# Wiki: nanobody replacements on the YobU regulator domain

The target is putative transcriptional regulator protein YobU from Oceanobacillus, possibly one domain of it. The site poses a mixed chemical problem. Target helix residues Ile42, Phe46 and Phe50 offer greasy surface, but the acidic Glu47 sits among them and another acid, Glu151, lies on a nearby strand. A binder has to cover the apolar patches without leaving those negative charges unanswered.

All structures and binding effects described here were computed; none was measured.

Target sequence: MKQDKSAVNIKPLRMEKRPAFTLAGVSMITTNEAEQSGNGKIGSLFERFFTDNIGEKLDVNIREAGYYGCYFHYQQEEKGTYEIMLSVQIMEDSVVQNVEGIQTYTLPEATYAVFVTEKGPIAEKVPQAWAAIWEWQQLPENIRTFTGDFEYYAGDIDPANGQVEIYIAIE

The starting binder is a nanobody, numbered sequentially along the chain shown rather than by an antibody scheme.

Starting design: DVQLQASGGGSVQAGGSLRLSCVASQNVDSFIFIGWYRQVPGSQRERVALIYLRGISYAGSVEGRFTISRDNAKNSIYLQMNNLKPEDSAVYYCRAYKKKDYWGQGTQVTVSS

In silico complex, binder last:
């Protein structure tokens, strides 16, 4: 018997309040329906980010080595369009506004429910963790704000056997 | 340094199937992304199927007909191509990214009507 392992942890590891911070990267607009139907665009965003050397173009403006898959500009919560940006955190006084092809988004001060994926191939574990988060958000006490949510990939992450933190804005 | 070896191309009638293989010199789950691209003469290479950090992506033109898969014990990815059409004729390339871009040598797929 094989159970759905994506639902084994429906409770966040922690709650974390964070001040506002700014991400810079490449973005696109999509829907969950498109991403599930083979018309998805998120894969091409990852391809662009790495092969166009977006991190290197931002270089000295990068605050830390990890990358962020950030979801924002939601039009109808998870049911409508949203913007997804693959990005790095930049220093607040950065001069990246004139780097061609780069978008920025400043996440507001917020409290996050923080989920951590199971250790393993992250291409499998990240989608499984999102399925668990979907179940978790159905509980009435878990009120998402949709002000910006993100996946955090450590800079030295091992794609074959790593863990990803997923931050869900609440309140 | 990463080595990628693609194979399994050939000639097939429209409606037929082929399975491409790409053997990597390391674990295929260790790449930021790995997948299949194709090129017809005079055109740019186009993405066909990609395994990346957040999941699997397919080009719309192959959705439902092609399936990418992996076998970690053999350091391999595969592209199962069903219901082939003449417009699928191309040289197919395996590509992987880890700190830099790696391309395999191509394998020709020819689909005749």

In its modelled complex, binder Phe33 (CDR1) packed on target Glu47 and Thr51, while binder Arg47 (framework) and Arg95 (CDR3) formed salt bridges with Glu47. In CDR2, binder Arg54 paired with target Glu151, and Leu53 covered target Phe46, Ile122, Tyr153 and Pro159. The starting design was the first working design.

## Step 1: Asp29 to Ser, Gly55 to Asn

This step combined a CDR1 replacement, Asp29 to Ser, with a CDR2 replacement, Gly55 to Asn. Predicted binding was far weaker, and the working design stayed as it was. Asp29 had packed on target Pro121 and Ala160 and shared a backbone-to-backbone hydrogen bond with Ala160; Gly55 had only skimmed target Ala123. The variant could not be placed reliably on the target, so its new contacts are unknown. One possible reason is that Asn put a bulkier side chain where glycine has none, but the pair leaves the blame undivided.

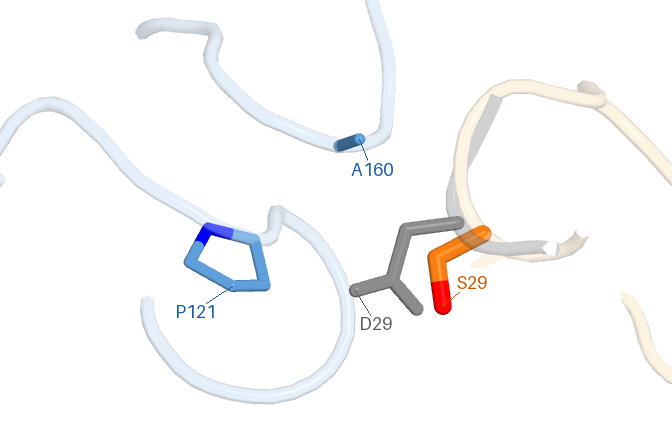
Binder Asp29 to Ser beside target Pro121 and Ala160, with the old side chain gray, the new one orange and target residues blue. The close-ups each come from a single predicted structure, whose polar contacts are dashed; the description keeps to bonds found in a majority of the models.

## Step 2: Phe33 to Tyr, Arg95 to Lys

Here CDR1 Phe33 became Tyr and CDR3 Arg95 became Lys. The variant was a far poorer predicted binder and was set aside. Both original residues worked around target Glu47: Phe33 packed on it and on Thr51, and Arg95 held it in a salt bridge. No dependable arrangement emerged for the variant. Lysine keeps the positive charge, so loss of charge cannot be the explanation; the added hydroxyl on Tyr33 may have suited the packing surface poorly.

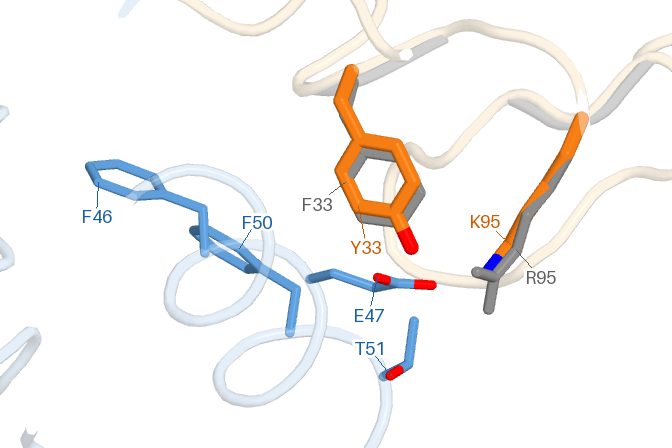
Binder Phe33 to Tyr and Arg95 to Lys, laid onto the earlier design's pose, near target Phe46, Glu47, Phe50 and Thr51.

## Step 3: Tyr58 to His, Tyr97 to Phe

Tyr58, in CDR2, was changed to His, and Tyr97, in CDR3, to Phe. The variant came out ahead in the prediction, and both replacements were carried forward. Tyr97 had packed on target Phe50 and hydrogen-bonded to its backbone; Phe97 gave up that bond but packed on both Phe50 and Thr51. At 58, His made only light contact with target Gly38 and Asn39. Elsewhere, binder Leu50 gained packing on Gly43 and Leu53 on Phe50. An apolar ring may suit the Phe50 surface better, though the two replacements were not separated.

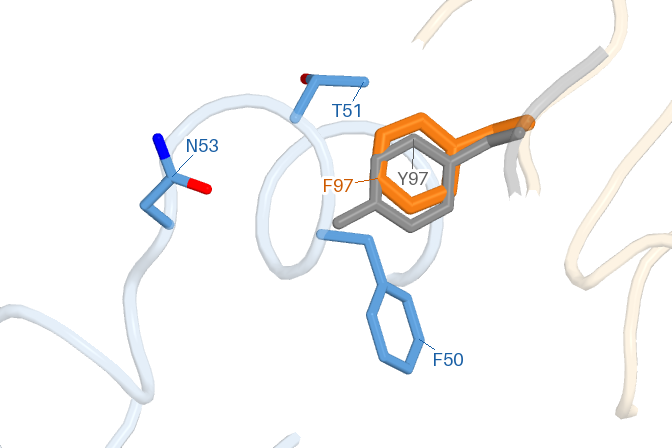
Binder Tyr97 to Phe near target Phe50, Thr51 and Asn53.

## Step 4: Arg54 to Tyr, Arg95 to Lys

Arg54 in CDR2 became Tyr, and Arg95 in CDR3 became Lys. Measured against the working design, predicted binding was weaker, and neither replacement was kept. Arg54 had bridged target Glu151, hydrogen-bonded to Tyr71 and packed on Ile42, Phe46 and Trp130. Tyr54 still hydrogen-bonded to Tyr71 and Glu151, but packed instead on Ala123, Val126 and Pro127. Lys95 exchanged the salt bridge with Glu47 for a hydrogen bond to Thr51. Two charge pairings with the target had gone, which probably outweighed the scattered new contacts.

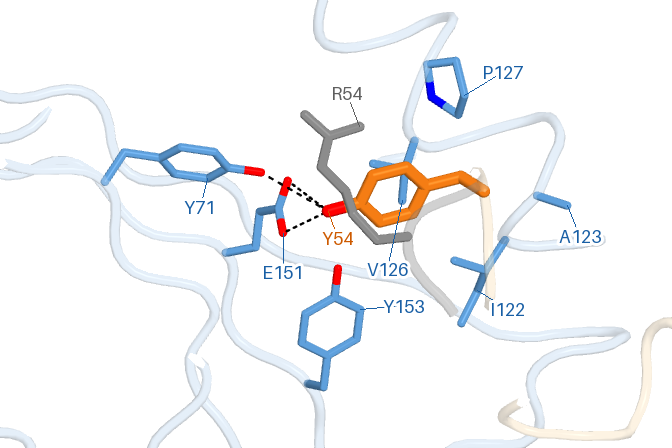
Binder Arg54 to Tyr among target Tyr71, Ile122, Ala123, Val126, Pro127, Glu151 and Tyr153.

## Step 5: Arg54 to Phe

This step replaced Arg54 alone, with Phe. It was predicted to bind far more weakly, so Arg54 stayed. The arginine's salt bridge with target Glu151 and hydrogen bond to Tyr71 are both beyond the reach of a phenylalanine side chain, which has neither charge nor polar group. That is a likely reason for the drop, although the variant had no trustworthy modelled position from which to read its contacts.

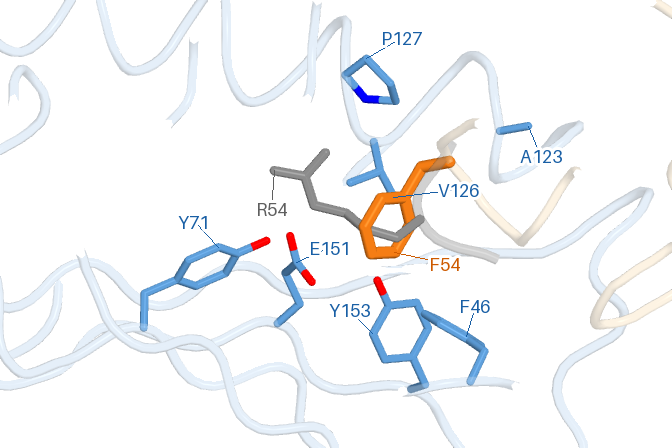
Binder Arg54 to Phe near target Phe46, Tyr71, Ala123, Val126, Pro127, Glu151 and Tyr153.

## Step 6: Leu50 to Phe

Leu50, at the start of the CDR2 region, was replaced by Phe. Predicted binding was stronger, and Phe50 joined the working design. Leu50 had packed on target Gly43 alone; Phe50 kept that contact and added packing on Glu47. The larger side chain probably covered more of the helix surface. As this was a single replacement, the predicted gain can be assigned to it.

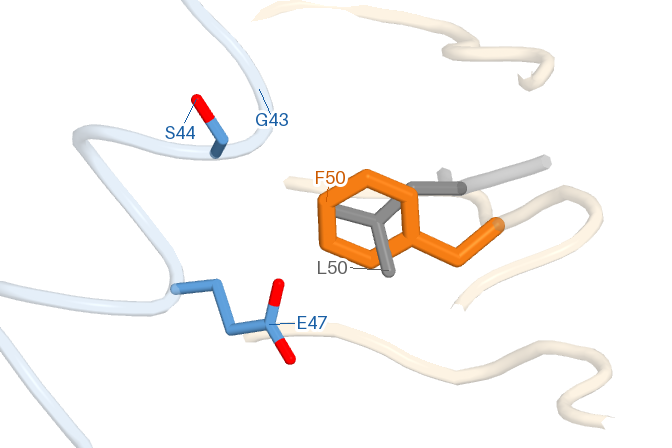
Binder Leu50 to Phe near target Gly43, Ser44 and Glu47.

## Step 7: Ser30 to Asn, Ile32 to Met

Two CDR1 residues changed, Ser30 to Asn and Ile32 to Met. The result was a far poorer predicted binder, and the working design was unchanged. Little in the contacts accounts for so large a drop. Asn30, like Ser30, grazed target Pro159 and Ala160, and Met32 still packed on target Phe50 as Ile32 had. Binder Phe50 did lose its packing on Glu47, while Leu53 gained a backbone-to-backbone hydrogen bond with Ala123.

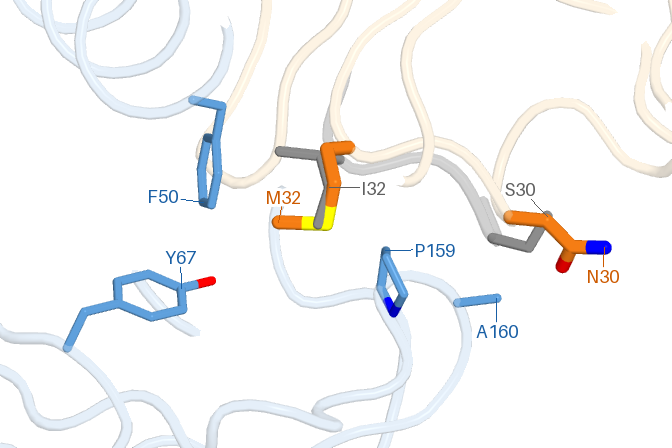
Binder Ser30 to Asn and Ile32 to Met near target Phe50, Tyr67, Pro159 and Ala160.

## Step 8: Ser30 to Phe, Phe33 to Asn

CDR1 changed at two places again, with Ser30 to Phe and Phe33 to Asn. This variant fell far behind in the prediction and was not adopted. Ser30 had made only slight contact with target Pro159 and Ala160, whereas Phe33 packed on Glu47 and Thr51. No reliable placement was available for either new side chain. Asn is smaller and polar, so it probably could not replace the packing of the phenylalanine ring, but Phe30 may share the blame.

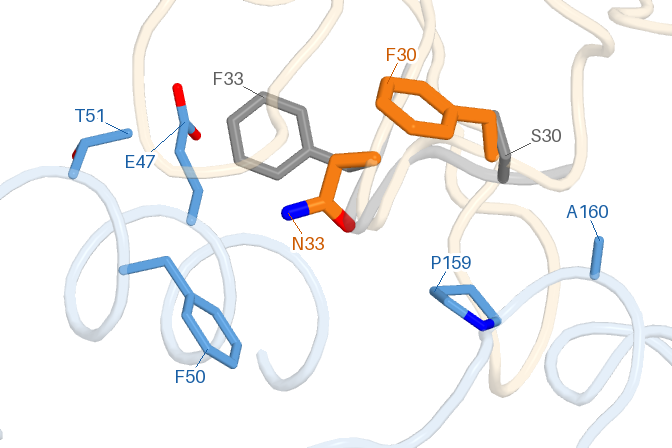
Binder Ser30 to Phe and Phe33 to Asn, laid onto the earlier design's pose, near target Glu47, Phe50, Thr51, Pro159 and Ala160.

## Step 9: Asp29 to Gln, Lys98 to Arg

Asp29 in CDR1 became Gln, and Lys98 in CDR3 became Arg. Predicted binding was weaker, and both original residues were retained. Gln29 preserved the backbone-to-backbone hydrogen bond with target Ala160 and still packed there, but lost the packing on Pro121. Lys98 had no steady contact with the target, and Arg98 merely brushed Pro159. The missing Pro121 contact may have contributed; the contacts offer no fuller explanation.

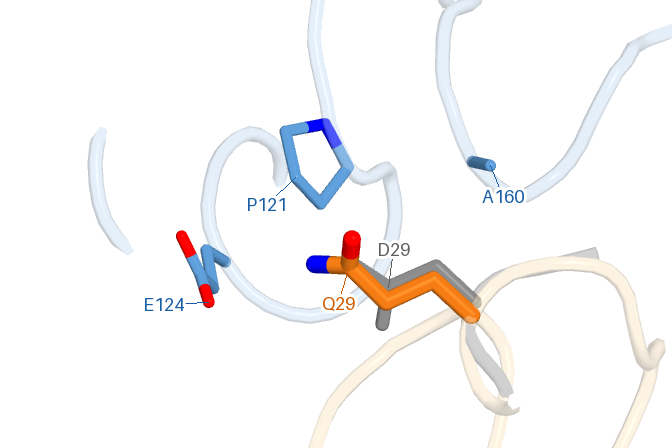
Binder Asp29 to Gln near target Pro121, Glu124 and Ala160.

## Step 10: Asn27 to Leu, Phe33 to Trp

In CDR1, Asn27 was replaced by Leu and Phe33 by Trp. The pair was predicted to bind far more weakly, leaving the working design in place. Asn27 had lightly touched target Ala160, while Phe33 packed on Glu47 and Thr51. The new contacts could not be read with confidence. Trp is aromatic but bulkier than Phe, so it may have been too large for this spot; the Leu27 replacement keeps that inference open.

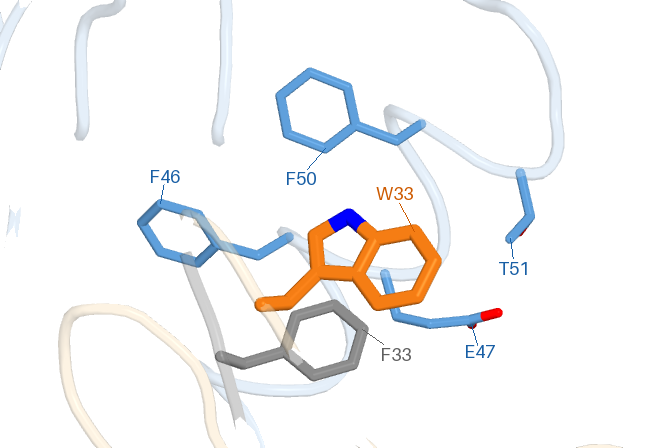
Binder Phe33 to Trp near target Phe46, Glu47, Phe50 and Thr51.

## Step 11: Gly55 to Ala

Gly55, in CDR2, was replaced on its own by Ala. Predicted binding was far weaker, and Gly55 remained. The glycine had only light contact with target Ala123 and Pro127, so there was little direct interaction to lose. No secure arrangement was modelled for the variant. Even a methyl group may be too much at this position, though the contacts cannot confirm it.

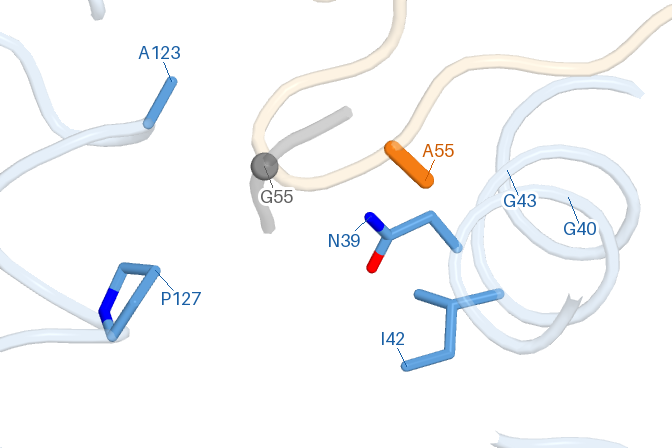
Binder Gly55 to Ala near target Asn39, Gly40, Ile42, Gly43, Ala123 and Pro127.

## Step 12: Arg54 to Tyr

Arg54 to Tyr was tried here without a partner. The variant was a far poorer predicted binder than the working design, and the arginine stayed. Tyr54 packed on target Ile42, Phe46, Tyr71 and Glu151, and hydrogen-bonded to Tyr71 and Glu151, so it kept much of the old contact surface. What it could not keep was the salt bridge with Glu151, and that lost charge pairing is the likeliest reason. Binder Asp29 and Leu53 also lost packing on Pro121 and Phe50, respectively.

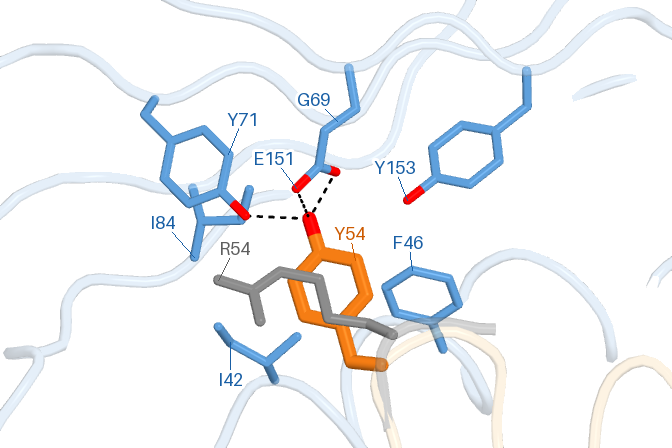
Binder Arg54 to Tyr near target Ile42, Phe46, Gly69, Tyr71, Ile84, Glu151 and Tyr153.

## Step 13: Tyr52 to Thr, His58 to Tyr

Both replacements were in CDR2: Tyr52 to Thr, and His58 back to the Tyr of the starting design. The variant was a better predicted binder, and both were carried forward. Tyr52 had packed on target Ile42, Gly43 and Phe46 and hydrogen-bonded to the backbone of Gly43; Thr52 packed only on Gly43. Tyr58 packed on Asn39, and its backbone hydrogen-bonded to that residue, where His58 had just touched Gly38.

The whole complex shifted. Binder Ile32 gained packing on Phe46, Leu53 a backbone-to-backbone hydrogen bond with Ala123, and Arg54 a hydrogen bond to Tyr153, while some CDR1 and framework packing was lost. The smaller Thr52 may have allowed this resettling, but the two replacements cannot be credited separately.

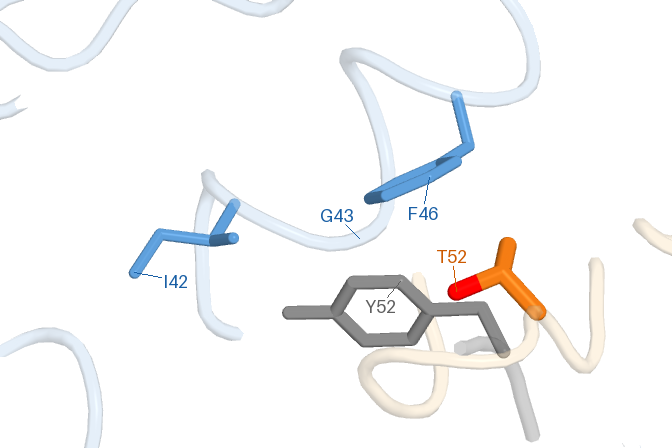
Binder Tyr52 to Thr near target Ile42, Gly43 and Phe46.

## Step 14: Tyr58 to Phe

Tyr58 in CDR2 was replaced by Phe. Predicted binding was essentially unchanged, and the working design kept Tyr58. Phe58 packed on target Asn39 and made the same backbone hydrogen bond to it. The two residues differ only by a hydroxyl group, which probably contributes little here.

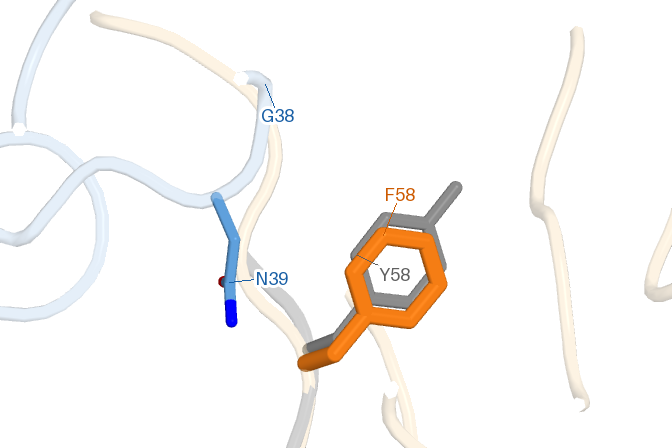
Binder Tyr58 to Phe near target Gly38 and Asn39.

## Step 15: Leu53 to Phe, Gly55 to Asp

The CDR2 replacements were Leu53 to Phe and Gly55 to Asp. Together they came out behind in the prediction, and neither was kept. Phe53 retained Leu53's packing on target Phe46, Ile122, Tyr153 and Pro159 and extended it to Ile42 and Gly43, but lost the backbone-to-backbone hydrogen bond with Ala123. Asp55 gained a hydrogen bond to Ser44. Meanwhile, binder Asp29 lost its backbone bond with Ala160, and Arg54 its packing on Phe46. The added bulk may have disturbed these neighboring contacts.

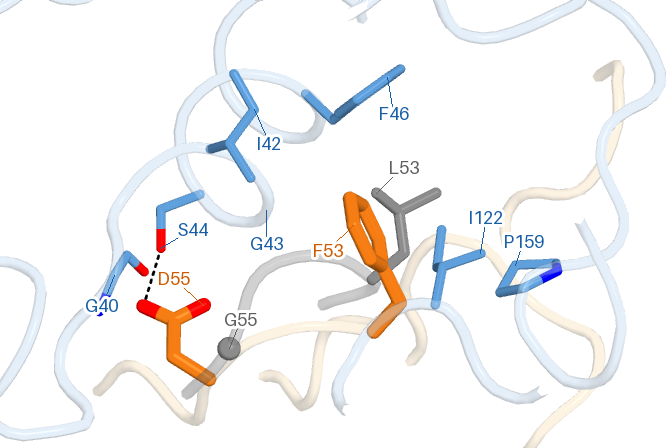
Binder Leu53 to Phe and Gly55 to Asp near target Gly40, Ile42, Gly43, Ser44, Phe46, Ile122 and Pro159.

## The resulting design

The best predicted binder was the working design from step 13. It differs from the start by Leu50 to Phe, Tyr52 to Thr and Tyr97 to Phe, and its predicted binding is far stronger than the starting design's.

Final design: DVQLQASGGGSVQAGGSLRLSCVASQNVDSFIFIGWYRQVPGSQRERVAFITLRGISYAGSVEGRFTISRDNAKNSIYLQMNNLKPEDSAVYYCRAFKKKDYWGQGTQVTVSS

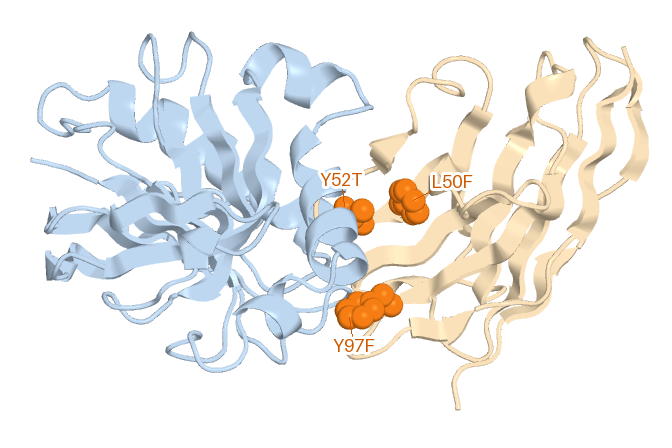
The whole final complex, with the target pale blue, the binder pale orange and the side chains that differ from the start shown as orange spheres.

## What this target wants from a binder

The predictions favor arginine at binder position 54, where it answers target Glu151. Tyr and Phe both did worse there, even though Tyr kept hydrogen bonds. Around target Glu47, they favor keeping Arg95; Lys was tried only alongside other replacements, so its own cost is uncertain. Arg47 also pairs with Glu47 but was never varied.

Phe is favored at 50, on single-replacement evidence. Phe33 also looks worth keeping, since Tyr, Asn and Trp all appeared in losing pairs, though none was tested alone. Phe97 and Thr52 came in with winning pairs, so support for each is indirect. Leu53 combines apolar packing with a backbone bond to target Ala123, and its one tested substitute, Phe, lost in a pair.

Gly55 is best left bare: Ala failed alone, and Asn and Asp failed in pairs. Position 58 is more tolerant, with Tyr and Phe equivalent and His unresolved. Asp29 is the safer choice near target Ala160, because both pairs that changed it did worse. Above all, the predictions advise against giving up the charge at 54 for more aromatic surface, or adding bulk at 55.